# Nanobody mutations against a Comamonadaceae thioredoxin domain-containing protein

Target sequence: MANASAIEPTVRVVCLCASWCGVCRDFVSQYQETMRATPSVVFDWYDIEDDVERLGDVDVESFPCILIGVQGEPVFFGPITPNRGSLELLIQRAPNMTPLPQSQVDRDRLETILRIK

Starting nanobody, numbered sequentially along the chain: QVQLQESGGGLVQAGDSLRLSCAASGRTSSIIAMGWFRQAPGKEREFVAASANNAYYADSVKGRFTISRNNAKNTVYLQMNSLKPEDTAVYYCVAKVSRKGFRLGRARGWDYWGQGTQVTVSS

Backbone model:
Amino acid sequence: MANASAIEPTVRVVCLCASWCGVCRDFVSQYQETMRATPSVVFDWYDIEDDVERLGDVDVESFPCILIGVQGEPVFFGPITPNRGSLELLIQRAPNMTPLPQSQVDRDRLETILRIK
Amino acid sequence: QVQLQESGGGLVQAGDSLRLSCAASGRTSSIIAMGWFRQAPGKEREFVAASANNAYYADSVKGRFTISRNNAKNTVYLQMNSLKPEDTAVYYCVAKVSRKGFRLGRARGWDYWGQGTQVTVSS
Repeated sequence: MANASAIEPTVRVVCLCASWCGVCRDFVSQYQETMRATPSVVFDWYDIEDDVERLGDVDVESFPCILIGVQGEPVFFGPITPNRGSLELLIQRAPNMTPLPQSQVDRDRLETILRIK
Repeated sequence: QVQLQESGGGLVQAGDSLRLSCAASGRTSSIIAMGWFRQAPGKEREFVAASANNAYYADSVKGRFTISRNNAKNTVYLQMNSLKPEDTAVYYCVAKVSRKGFRLGRARGWDYWGQGTQVTVSS
């Protein structure tokens, strides 16, 4: 399969989830498979309960919620269908996405999350 | 679509125990979590405990309160030991059916609220 990421800027994928959500627990293996298949992408997984000190109060519409940054700029923030195919498609599209507008209410928080070491 | 009925509140002295119960009825098969919030006079609603995949507790009640759940009866219990005057509040049962991504300690994440039961702890 042609891999547009071979010429792409740095992509970082963050999954926001909670262990009390069954869909999140079921999504872990799909996320790990995607990570193994796309070694050029940086992947993080944060639990909104366990990681609150690092994340702050991040409220998302639905789980699993994906944040994607390209060169540190947030380009996507929202729920996805919890399977590898949906995540891979989103990653493939990320370098061509328009960065989220500066007027986005929680944009500063999203930038902070993308910088967590 | 979910109704919650609390019971077990009352007046007790510091150091006493109480057990709150909350029975859920209606479309209970969709319930992801049940829990308790409380509101003291003049204060905001405060998270107490939740039963989901695990039990979750506010720091102020850890070690003193225990939440448990009987899924066959769709009932959650809050065992409150070593009660303090600071525990005086209206205790609300809560239930969550949505996958909305709010921490369980956030009131916003809970879809259904009971009418509340008063717990008063005298010094």

All structures and binding outcomes here are computed predictions rather than measurements.

## G101->T and L104->I

What happens when the nanobody's CDR3 takes G101->T and L104->I? Binding is predicted to weaken sharply. In the parent, the best design so far, G101 forms a backbone hydrogen bond with target V60, while L104 rests on target W20 and E49 and bonds to E49 through its backbone. The candidate has no reliable pose; branching near the backbone may hinder either bond.

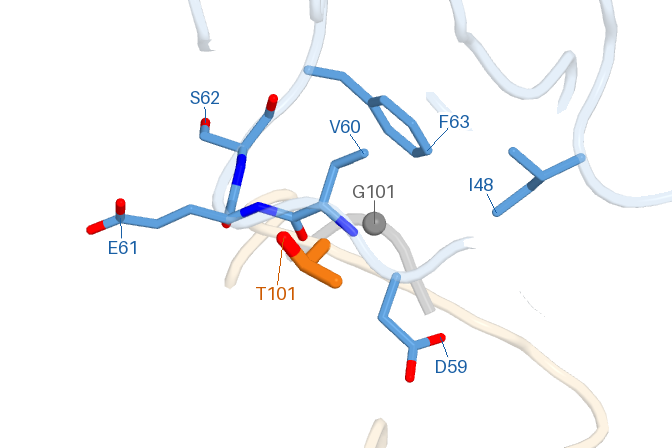
G101->T overlaid on the parent's pose near target D59 to F63, with the old side chain gray, the new orange and target residues blue. These views use one predicted model apiece and draw its polar contacts as dashes; only those that persist from model to model count as bonds in the text.

## R99->Y and R103->V

How do R99->Y and R103->V fare in CDR3? They badly underperform in silico. Y99 keeps arginine's contact with target C21 but loses V23 and the hydrogen bonds to the F63 backbone. V103 still meets target I48 and E49 but loses V52 and the D57 salt bridge. Arginine's reach and charge probably matter at one or both sites.

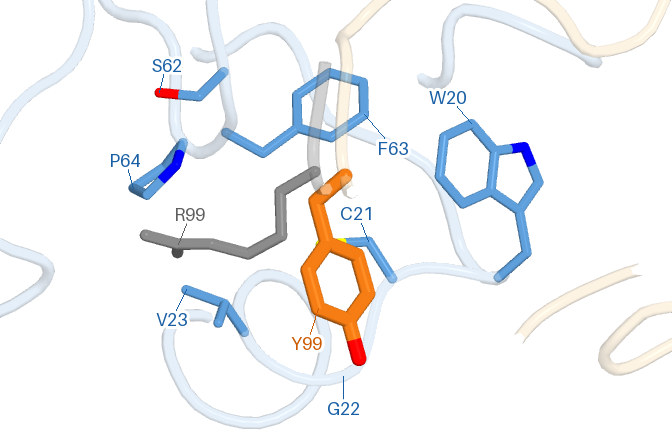
R99->Y beside target C21, V23 and F63.

## G101->V and R106->K

What about G101->V with R106->K, also in CDR3? The pair is predicted to weaken binding greatly, and no dependable pose emerges. The parent's R106 forms salt bridges with target D57 and D59. Lysine keeps the charge but offers fewer hydrogen bonds, while valine may crowd target V60.

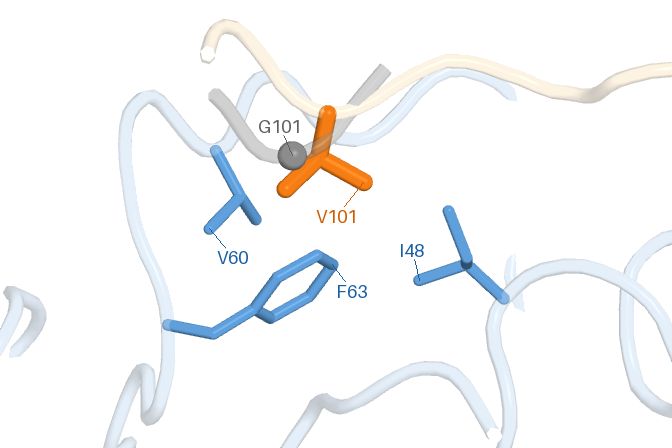
G101->V near target I48, V60 and F63.

## I32->Q and G101->V

Does G101->V behave differently alongside I32->Q in CDR1? This candidate also falls far short in silico, with its placement uncertain. I32 lies against target W20 in the parent, and polar glutamine may suit that aromatic surface less well.

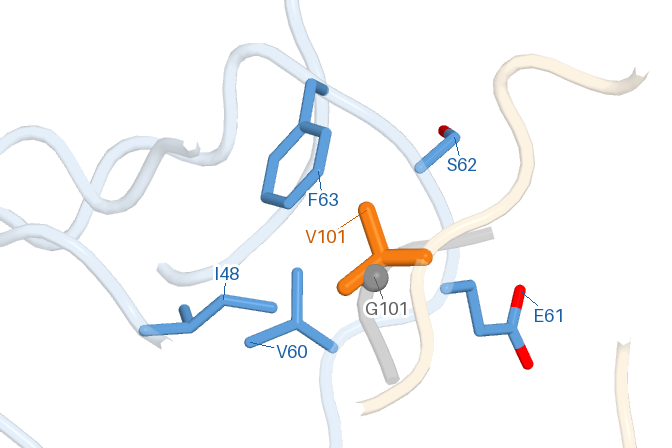
G101->V beside target I48 and V60 to F63.

## N53->D and G101->Q

What follows from N53->D in CDR2 with G101->Q? Predicted binding is much weaker. D53 keeps its contacts with target S19 and W20 and adds a hydrogen bond to the W20 backbone. Q101 touches target W20 and E61 to F63 but gives up the V60 bond.

Nanobody R103 gains bonds to the target backbone at I48 and G56, yet R99 loses C21, V23 and its backbone pairing with F63. The new contacts apparently cannot replace the old.

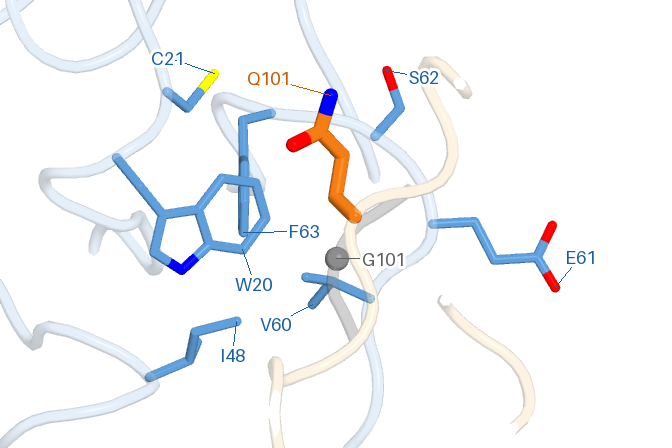
G101->Q among target W20, C21 and V60 to F63.

## G101->K and R106->K

Can lysines serve at both sites, through G101->K and R106->K? The candidate underperforms heavily in silico and has no trustworthy pose. Despite the target's acidic surface, extra positive charge does not offset whatever is lost from glycine's V60 bond or arginine's salt bridges.

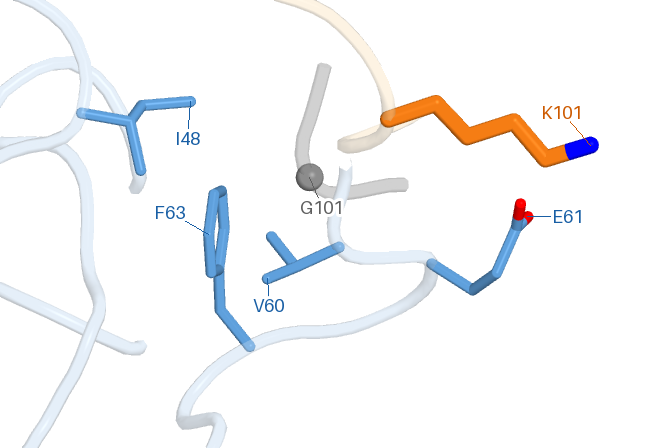
G101->K near target V60, E61 and F63.

## Y56->D and F102->Y

How does Y56->D in CDR2 combine with F102->Y in CDR3? A large weakening of binding is predicted, with no settled pose. The parent's Y56 leans on target W20 and E49, and F102 on D59. Aspartate could repel E49, though the added hydroxyl at 102 may also contribute.

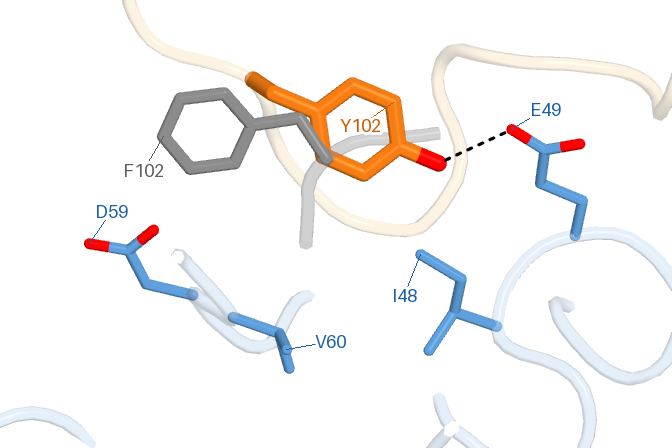
F102->Y near target E49, D59 and V60.

## G101->Q and F102->L

Where do G101->Q and F102->L lead? The candidate greatly underperforms the parent in silico. L102 preserves the contact with target D59, but Q101 again trades the V60 bond for contacts with E61 to F63. Nanobody R99 loses target C21 and both F63 bonds, suggesting that a side chain at 101 displaces the neighboring loop.

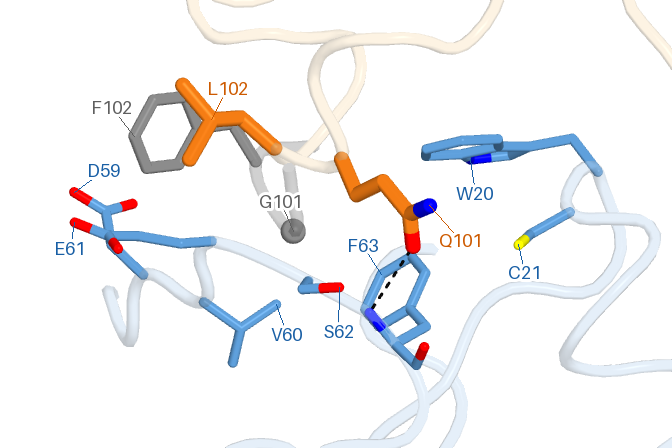
G101->Q and F102->L beside target D59 to F63.

## N53->S and K100->R

What comes of N53->S with K100->R in CDR3? They are predicted to weaken binding. The shorter S53 still hydrogen-bonds to target S19 but no longer nestles against S19 and W20, a plausible cost. R100, like lysine, only grazes the target. Nanobody R103 gains bonds to the target's I48 and G56 backbone, while R99 loses its backbone pairing with F63.

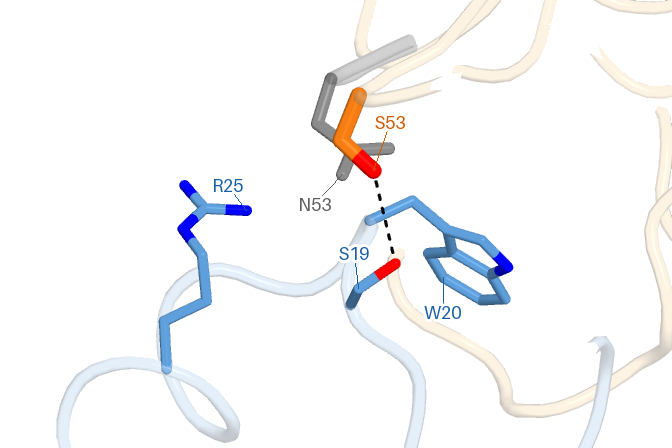
N53->S near target S19, W20 and R25.

## R103->I and L104->G

Does CDR3 accept R103->I and L104->G? Binding is predicted to weaken substantially, and the pose becomes unreliable. Isoleucine cannot form arginine's salt bridge with target D57, and glycine has no side chain to cover W20 and E49.

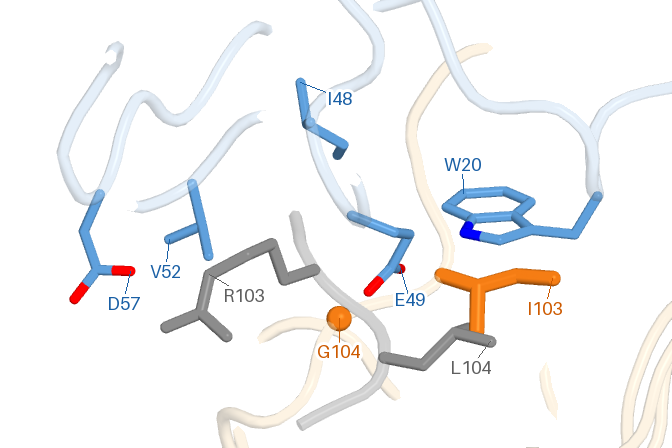
R103->I and L104->G overlaid on the parent's pose near target W20, E49 and D57.

## Y56->F and R108->P

What is the effect of Y56->F with R108->P in CDR3? This candidate underperforms by a wide margin in silico, without a credible pose. Phenylalanine retains the ring that meets target W20 and E49, and R108 only brushes target D59, so the contacts explain little. Proline may distort the loop.

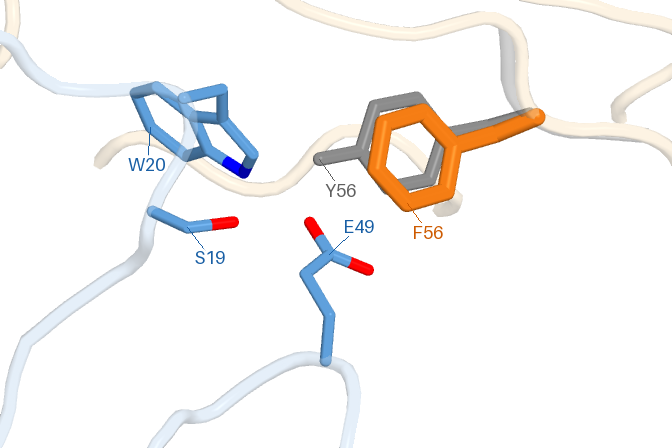
Y56->F overlaid on the parent's pose near target S19, W20 and E49.

## Y56->L and G101->F

How do Y56->L and G101->F compare with the parent? They are predicted to weaken binding severely, leaving the placement unresolved. Leucine removes the ring beside target W20, while phenylalanine adds bulk where glycine's backbone approaches target V60. The latter fits the pattern at 101.

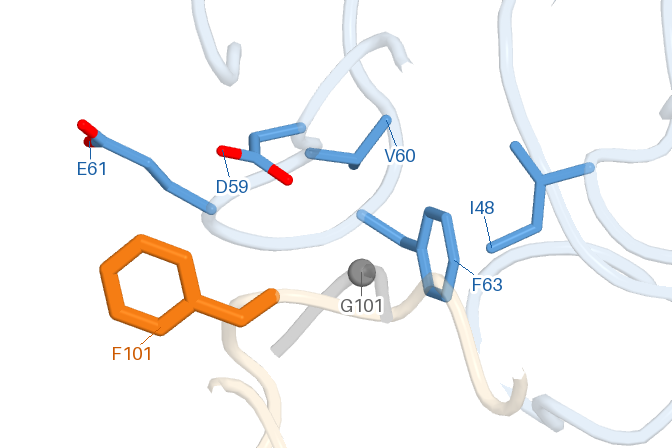
G101->F near target I48, V60 and F63.

## N53->G and L104->Y

What do N53->G and L104->Y bring? The candidate strongly underperforms in silico and finds no convincing pose. Glycine removes the side chain that meets target S19 and W20, and tyrosine may be too large for leucine's place between target W20 and E49.

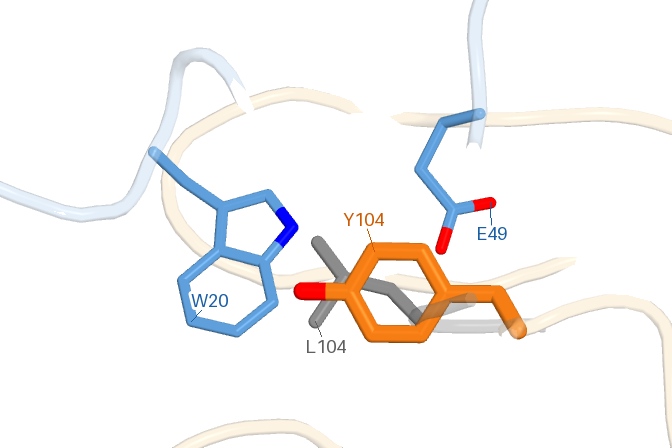
L104->Y beside target W20 and E49.

## K100->R and F102->I

How does K100->R fare when paired with F102->I? The candidate outperforms the parent in silico and replaces it, carrying both mutations forward. R100 remains peripheral, I102 keeps the contact with target D59, and nanobody R99 loses its backbone pairing with target F63. These contacts do not explain the gain, though a smaller side chain may fit better at 102.

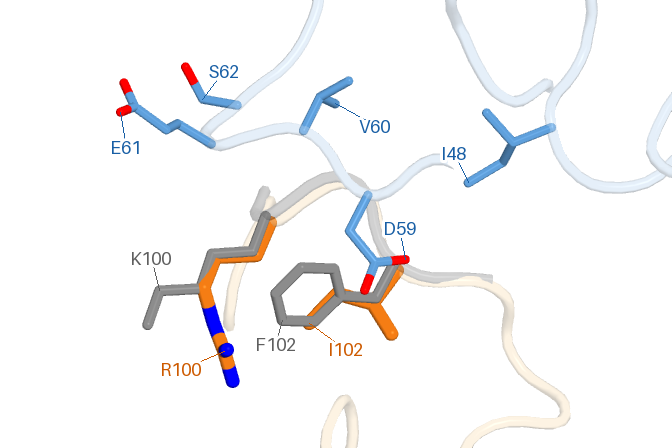
F102->I and K100->R beside target I48 and D59 to S62.

## Y56->Q and I102->V

What happens with Y56->Q and I102->V on this parent? They are predicted to strengthen binding, and both are kept. Y56, which in this parent hydrogen-bonds to target S19 and rests on E49, becomes a glutamine that only skims W20 and E49. V102 still meets target D59.

Nanobody A52 gains contact with target W20, R99 recovers its F63 pairing, and R108 forms a salt bridge with D57. These gains may outweigh L104's lost packing on target E49 and R106's lost bridge to D59, but neither mutation can be credited alone.

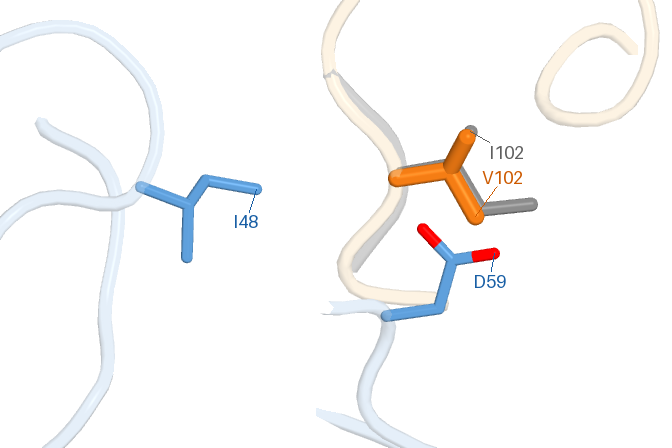
I102->V beside target I48 and D59.

## A52->G and R106->G

What results from A52->G in CDR2 with R106->G? Binding is predicted to weaken steeply, so the parent stays. G52 scarcely reaches target W20, and G106 loses the salt bridge to target D57. The pose shifts, and nanobody N53 loses its hold on target S19 and W20. A new bridge from R100 to target D59 apparently cannot compensate.

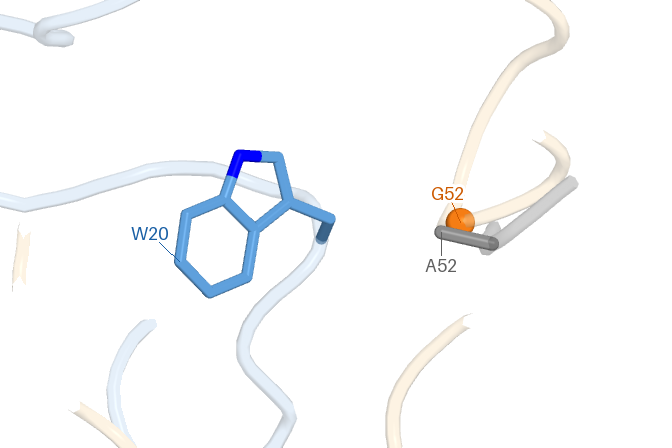
A52->G beside target W20.

## What the predictions favor

The best design carries Y56->Q, K100->R and F102->V. It outperforms the start in silico, with a confidently predicted interface.

Its sequence: QVQLQESGGGLVQAGDSLRLSCAASGRTSSIIAMGWFRQAPGKEREFVAASANNAQYADSVKGRFTISRNNAKNTVYLQMNSLKPEDTAVYYCVAKVSRRGVRLGRARGWDYWGQGTQVTVSS

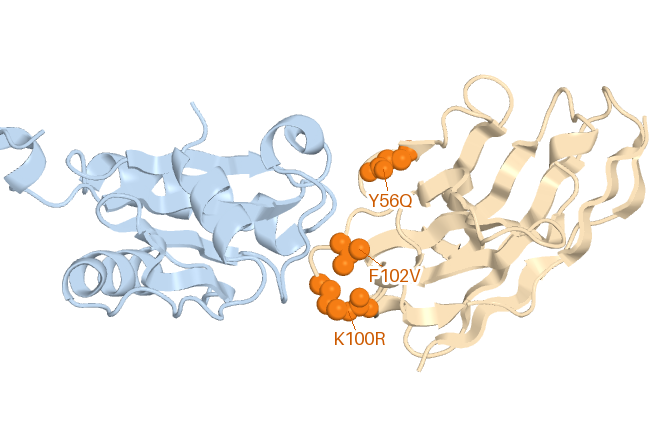
The final complex, with the target pale blue, the nanobody pale orange and side chains that differ from the start as orange spheres.

The predictions favor surrounding target W20 with nonpolar surface from nanobody I32, A52, L104 and the stem of K96, while N53 hydrogen-bonds to target S19. They favor a CDR3 that pairs with the target backbone, R99 with F63 and G101 with V60. Arginines suit the acidic patch: R103, R106 and R108 all reach target D57, and R108 also reaches D59. A compact, branched hydrophobic side chain suits 102, and 56 need not be aromatic.

The predictions disfavor any side chain tried at 101, replacing the arginines at 99, 103, 106 or 108, and trimming the residues around target W20. Because every candidate combines two mutations, these position-by-position preferences remain inferences.